# Reviewing a minibinder against the rhodanese domain of M-phase inducer phosphatase

The starting design is a 70-residue minibinder that lays an edge strand and a helix against the rhodanese domain of M-phase inducer phosphatase from Schizosaccharomyces pombe. All structures and binding outcomes here are predictions, with no experimental measurements behind them.

Target sequence: IFDKCIIIDCRFEYEYLGGHISTAVNLNTKQAIVDAFLSKPLTHRVALVFHCEHSAHRAPHLALHFRNTDRRMNSHRYPFLYYPEVYILHGGYKSFYENHKNRCD

Starting design: GIKISKIFDLNEDKPEVKKRLKGASEYNILEIKDDDGREFLIITLSAPYSPAQKAIIEVLEKAAEEEANQ

Predicted structure:
């Protein structure tokens, strides 16, 4: 289990500013994501959830790069990872938004 | 409903991948290579949900509720 869940919106800034999951942070480059979490790893147990518009291309590639970087930084102490809980929001923002838009009160 | 996928490194997570495939009743598997040629599996998680999966889904559902109330 983890102490915190951080949602990473991998879309371009204009997409994020046009509407995003309320707690999501916009990080859309390999360097930005690595700098945010791996330069000074968090001390809390954190689950990371990556997404883009559909989670078909950008989010999977950024998440893989992040996981590969984490593993490489910790190769001397395998199987340790700074962030073992990395996930992708299936269907991306589009699916999330459509579920939200279609809810009945 | 909201679904999430988990990333597995084929070369380093093989026992965990086998365990997940044996325990899953429904899943999608995508094999993908990163820019360095490392192979990964992306497995969409299904019920029954793990504690970590439940917690993440709850966060996402709460965010959806907050937007619906605006």

The binder's K3 and S5 pair backbone to backbone with target H90 and I88. Its sheet covers the target helix bearing L64, while its second helix sets I56 against target F2, C5, A47 and Y87. From the loops, binder E12 and D35 form salt bridges with target R71 and K30, respectively.

Each variant is compared with the parent sequence, meaning the best design up to that point.

## S to I at position 5

In this model, S to I at position 5 appears to leave the binder worse at binding. This first-strand position keeps its backbone hydrogen bond with target I88 and gains packing against target H90, but binder I42 loses contact with target P60. The contacts do not clearly explain the decline, and S5 stays.

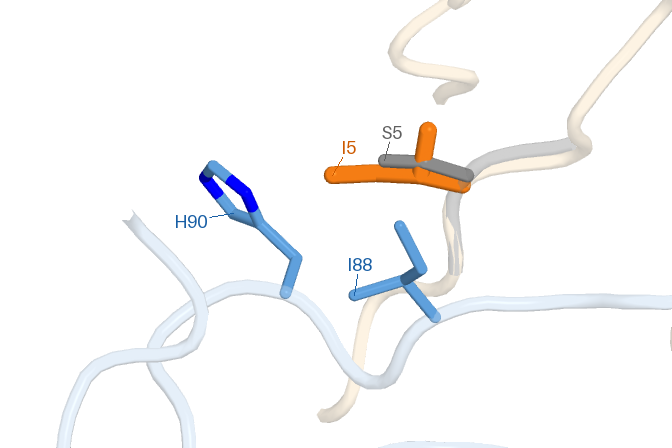
S to I at position 5, with the old side chain gray, the new one orange, and target I88 and H90 blue. Each close-up shows one of several predicted models, with close polar atoms joined by dashes; the discussion ignores those that don't recur across predictions.

## I to E at position 32

The binder carrying I to E at position 32 far outperforms the parent sequence in predicted binding. On the second strand, I32 rests against target L64, which E32 only grazes. Binder I7 gains a backbone hydrogen bond with target V86 and binder E12 a salt bridge with target R67, while binder I42 leaves target P60. An acid may suit the positively charged surroundings of this target helix. This variant becomes the parent sequence.

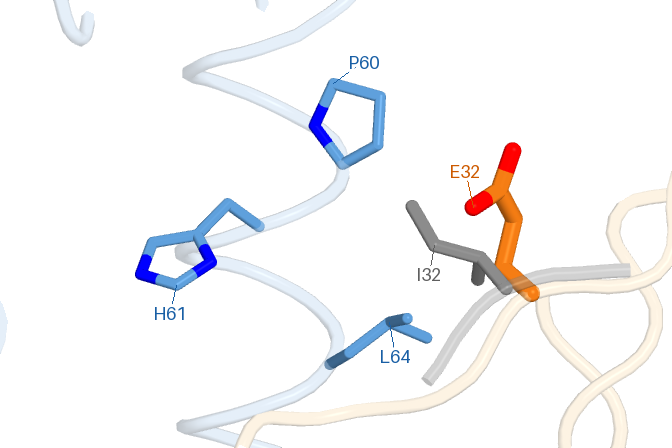
I to E at position 32, near target P60, H61 and L64.

## E to R at position 67

The E to R mutant at position 67 looks like a wash in the prediction. Near the end of the second helix, it trades a hydrogen bond to the backbone of target S22 for bonds to target Y93 and the target H20 backbone. The exchange seems roughly even and is not kept.

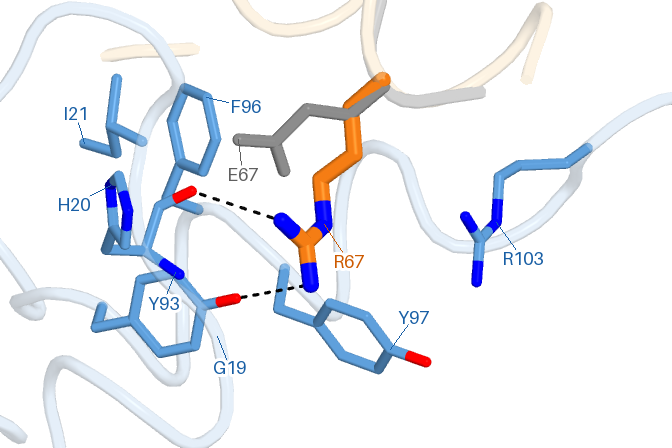
E to R at position 67, with target residues including H20, I21 and Y93.

## I to E at position 4, A to Y at position 68

With I to E at position 4 and A to Y at position 68, predicted binding falls far below the parent sequence. Binder I4 packs against target Y87 from the first strand, whereas E4 hardly engages it. On the second helix, A68 brushes target H100 and Y68 finds no stable partner. Lost hydrophobic packing is a plausible cause, but neither substitution is isolated, and both are dropped.

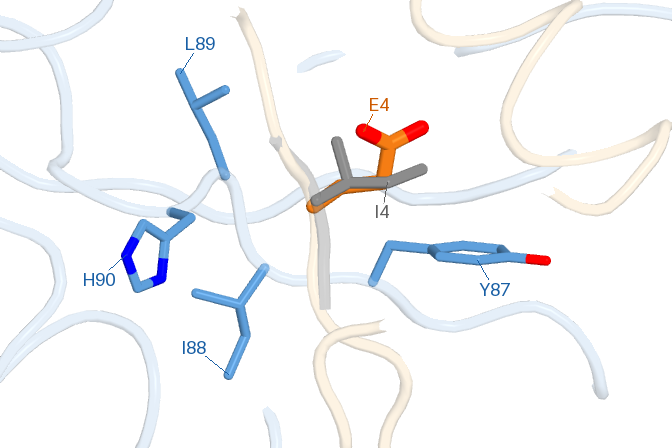
I to E at position 4, beside target Y87, I88, L89 and H90.

## K to F at position 6, E to G at position 65

The variant with K to F at position 6 and E to G at position 65 shows reduced computed binding. On the first strand, F6 still lies against target Y87 but cannot replace the lysine's salt bridge to target E85. Binder I7 also loses its pairing with target V86. Binder E65 only skims target R103, though glycine could destabilize the second helix. Either substitution may contribute, and neither is kept.

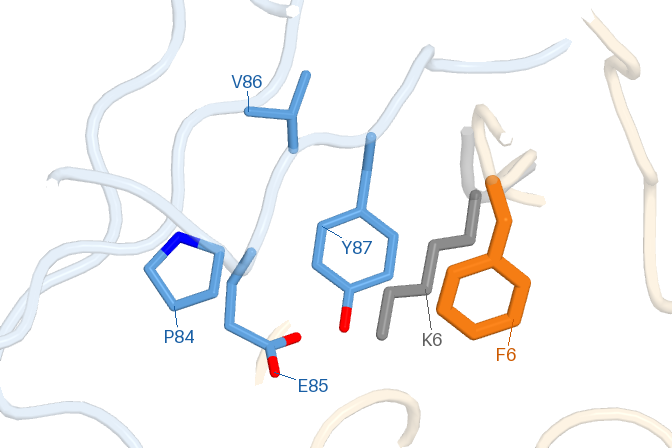
K to F at position 6, beside target E85, V86 and Y87.

## R to P at position 38

As modelled, R to P at position 38 leaves the binder worse at binding. Proline keeps the contact with target N68 and removes a positive charge near target R67 and R71, yet binder I7 loses its hold on target V86 and I88. Proline may distort the third strand and so shift the sheet. The parent sequence stands.

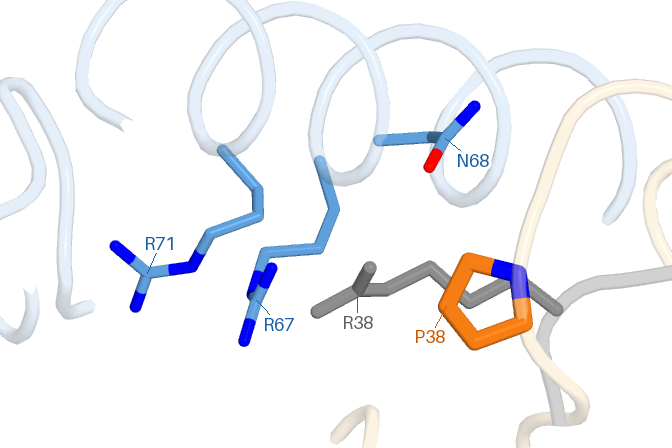
R to P at position 38, near target R67, N68 and R71.

## D to E at position 36, F to L at position 40

Carrying D to E at position 36 and F to L at position 40, the binder is predicted to fall well short of the parent sequence. Loop residue D36 hydrogen bonds to target N68 and forms a salt bridge with target R72, and the longer E36 does neither. On the third strand, L40 touches target L64 and N68, where F40 covers L64 and R67. The effects cannot be separated here, and both substitutions are dropped.

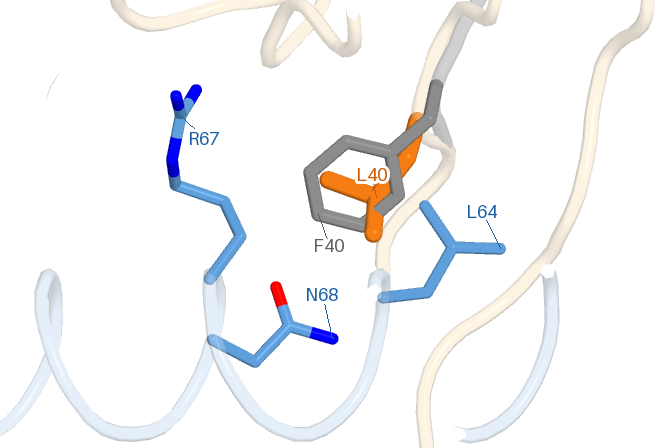
F to L at position 40, with target L64, R67 and N68.

## E to N at position 12

The E to N mutant at position 12 looks like a large step backward in computed binding. Binder N12 still touches target R71 and hydrogen bonds to target Y78, but the salt bridges to target R67 and R71 are gone. Neutral contacts apparently cannot stand in for this loop's charge, so E12 stays.

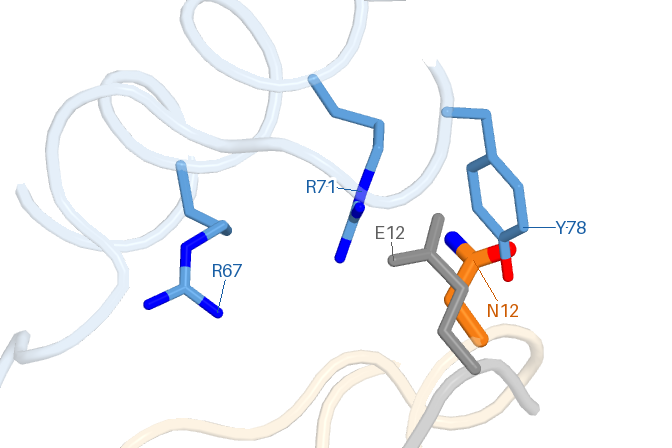
E to N at position 12, with target R67, R71 and Y78.

## R to K at position 38

With R to K at position 38, modelled binding trails the parent sequence. Binder K38 remains near the like charge of target R71 and gives up packing against target N68. Nearby salt bridges shift, with binder E12 losing target R67 and binder D13 gaining target R71. The losses seem to dominate in this background, and the variant is set aside.

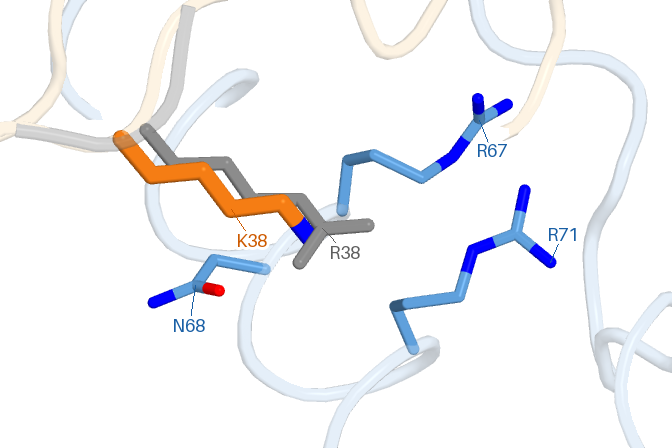
R to K at position 38, near target R67, N68 and R71.

## D to H at position 35, R to N at position 38

The variant with D to H at position 35 and R to N at position 38 shows sharply reduced predicted binding. In the loop, H35 touches target H61 but replaces the salt bridge to target K30 with a hydrogen bond. Binder N38 bonds to target N68 as binder D36 loses that bond. New salt bridges from binder D9 to target R67 and R71 evidently do not compensate. Neither substitution is isolated or kept.

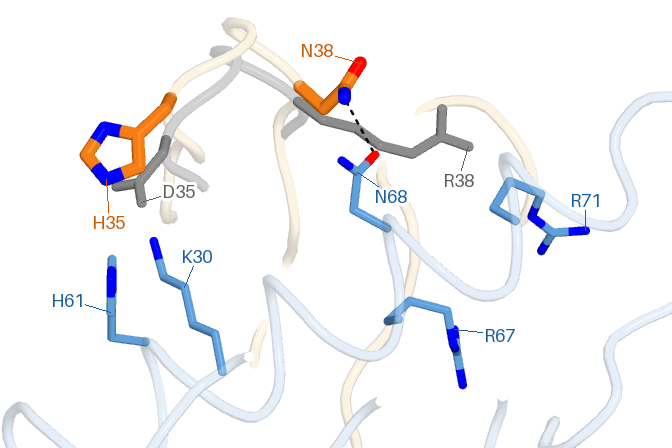
D to H at position 35 and R to N at position 38, with target K30, H61, R67, N68 and R71.

## I to W at position 2, I to L at position 56

In this model, I to W at position 2 with I to L at position 56 leaves the binder far worse at binding. Near the binder's N terminus, W2 keeps target F96 and adds L89. On the second helix, L56 exchanges target A47 for V49. Binder K3 stops packing against target H90, and binder E12 loses its bridge to target R67. Either new shape may fit poorly, and both are dropped.

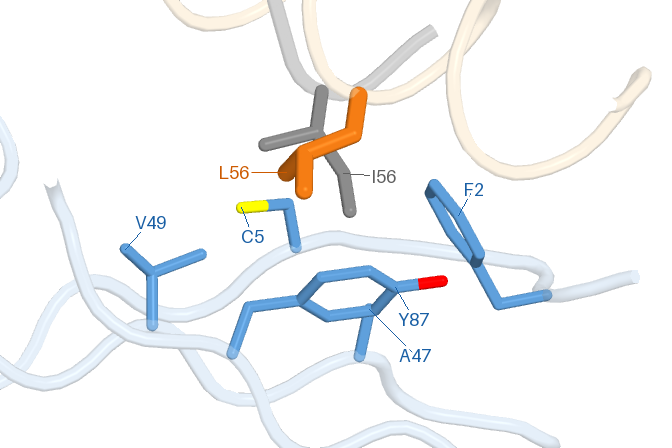
I to L at position 56, among target F2, C5, A47, V49 and Y87.

## R to Y at position 20, R to K at position 38

The binder carrying R to Y at position 20 and R to K at position 38 outperforms the parent sequence in predicted binding. On the first helix, R20 has no lasting target contact and Y20 only grazes target Y87. Binder K38 again loses target N68, while the salt bridges to target R67 and R71 pass from binder E12 to D9. Since K38 alone fares worse, Y20 appears to help in its company, perhaps indirectly. Both enter the parent sequence.

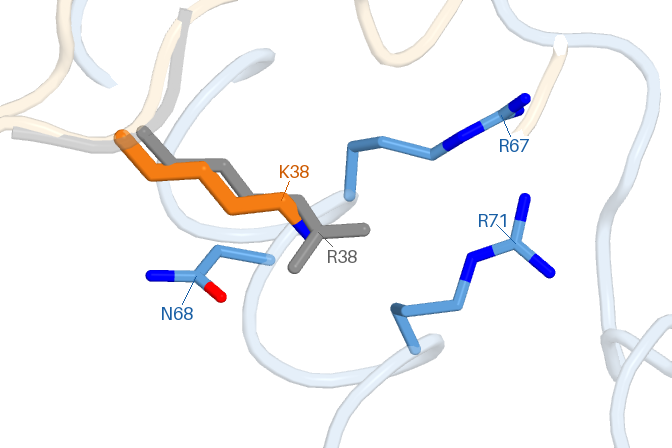
R to K at position 38, with target R67, N68 and R71.

## D to Y at position 35

The D to Y mutant at position 35 looks like a step backward in the model. The ring lies against target H61, but the loop forfeits its hydrogen bond to that residue and its salt bridge to target K30. Binder D9 also loses its salt bridges. Charge seems more useful here than bulk, and D35 stays.

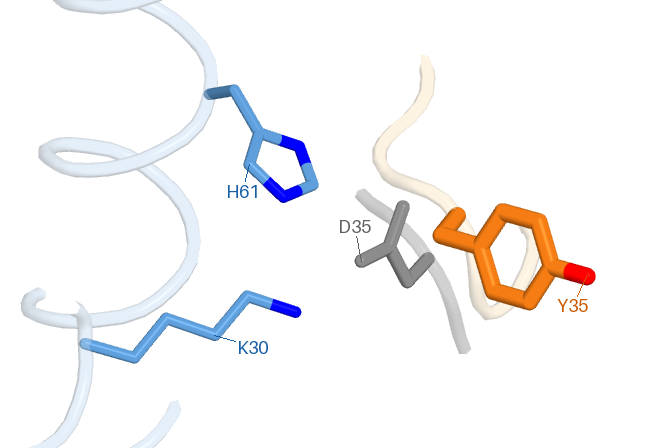
D to Y at position 35, with target K30 and H61.

## E to N at position 67

With E to N at position 67, computed binding surpasses the parent sequence. In this background, binder E67 only skims the target loop from H20 to S22. N67 hydrogen bonds to the backbone of target H20 and S22 and nestles against I21 and S22. A short amide, able to donate and accept hydrogen bonds, probably suits this exposed backbone. N67 joins the parent sequence.

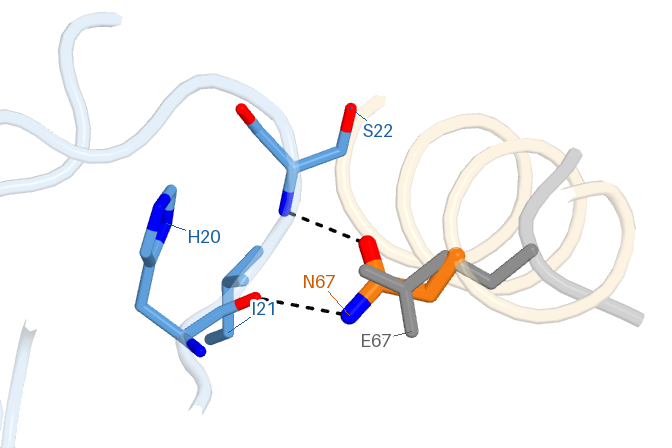
E to N at position 67, with target H20, I21 and S22.

## I to W at position 7

The variant with I to W at position 7 shows essentially unchanged predicted binding. On the first strand, W7 preserves the isoleucine's contacts, including target A63, L64 and V86, and adds a hydrogen bond to the backbone of target P60. Binder D9 loses its bridges to target R67 and R71, which may cancel the gain. The binder keeps I7.

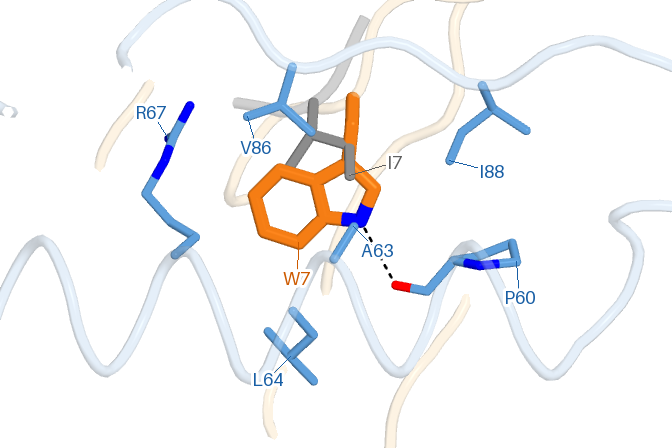
I to W at position 7, among target P60, A63, L64, R67, V86 and I88.

## D to L at position 36

As modelled, D to L at position 36 leaves the binder no better or worse at binding. The loop loses its hydrogen bond to target N68 and its salt bridge to target R72, so these appear dispensable. That casts suspicion on L40 in the earlier pair, without isolating it. D36 stays.

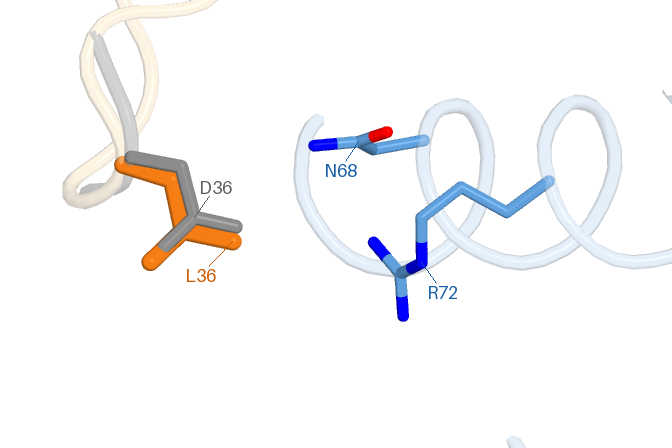
D to L at position 36, near target N68 and R72.

## I to Y at position 56

The I to Y mutant at position 56 looks like a major setback in predicted binding. Binder Y56 retains target F2, C5, A47 and Y87 but loses V49. The larger, hydroxyl-bearing ring probably seats poorly in this hydrophobic patch, and I56 stays.

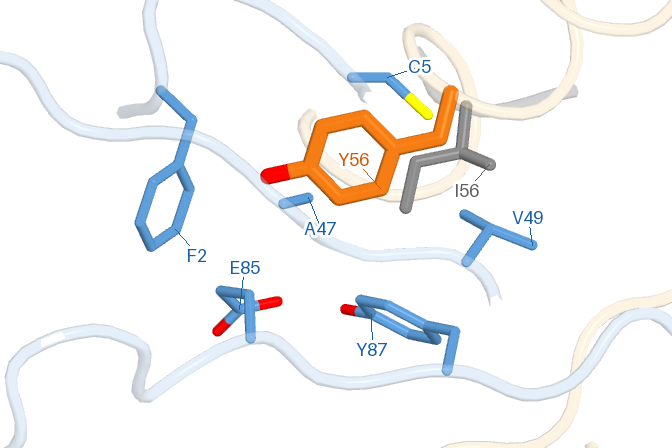
I to Y at position 56, with target residues including F2, C5, A47, V49 and Y87.

## The resulting design and what the target wants

The best design combines R to Y at position 20, I to E at position 32, R to K at position 38 and E to N at position 67. It is predicted to bind far better than the start, with a confidently modelled interface.

Final design: GIKISKIFDLNEDKPEVKKYLKGASEYNILEEKDDDGKEFLIITLSAPYSPAQKAIIEVLEKAAEENANQ

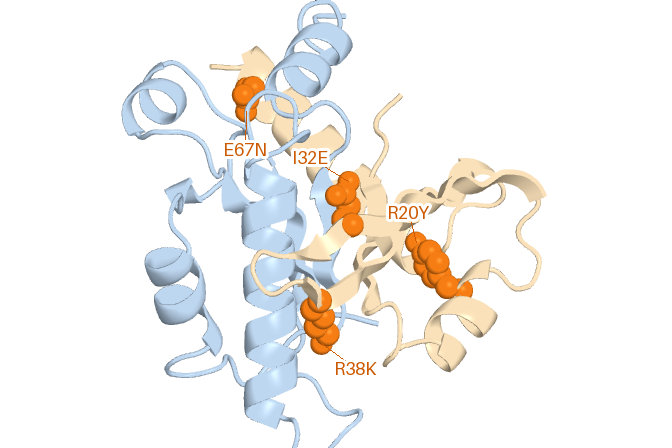
The final complex, with the target pale blue, the binder pale orange and side chains that differ from the start as orange spheres.

The predictions favor an edge strand paired with target V86, I88 and H90, with hydrophobic side chains at binder positions 4 and 7 and a lysine at 6 facing target E85. They also favor isoleucine at binder position 56 and possibly phenylalanine at 40. Support for positions 4, 6 and 40 comes only from paired substitutions.

Around that core, the predictions favor acids at binder positions 12, 32 and 35, on the side facing target K30, R67 and R71, and a short amide at 67 for the backbone of the target loop. Binder position 36 tolerates leucine and position 7 tryptophan, while K38 comes out ahead only alongside Y20. They weigh against isoleucine at 5, proline at 38, tyrosine at 56, and removing the charge at 12 or 35, even when the replacement makes new contacts.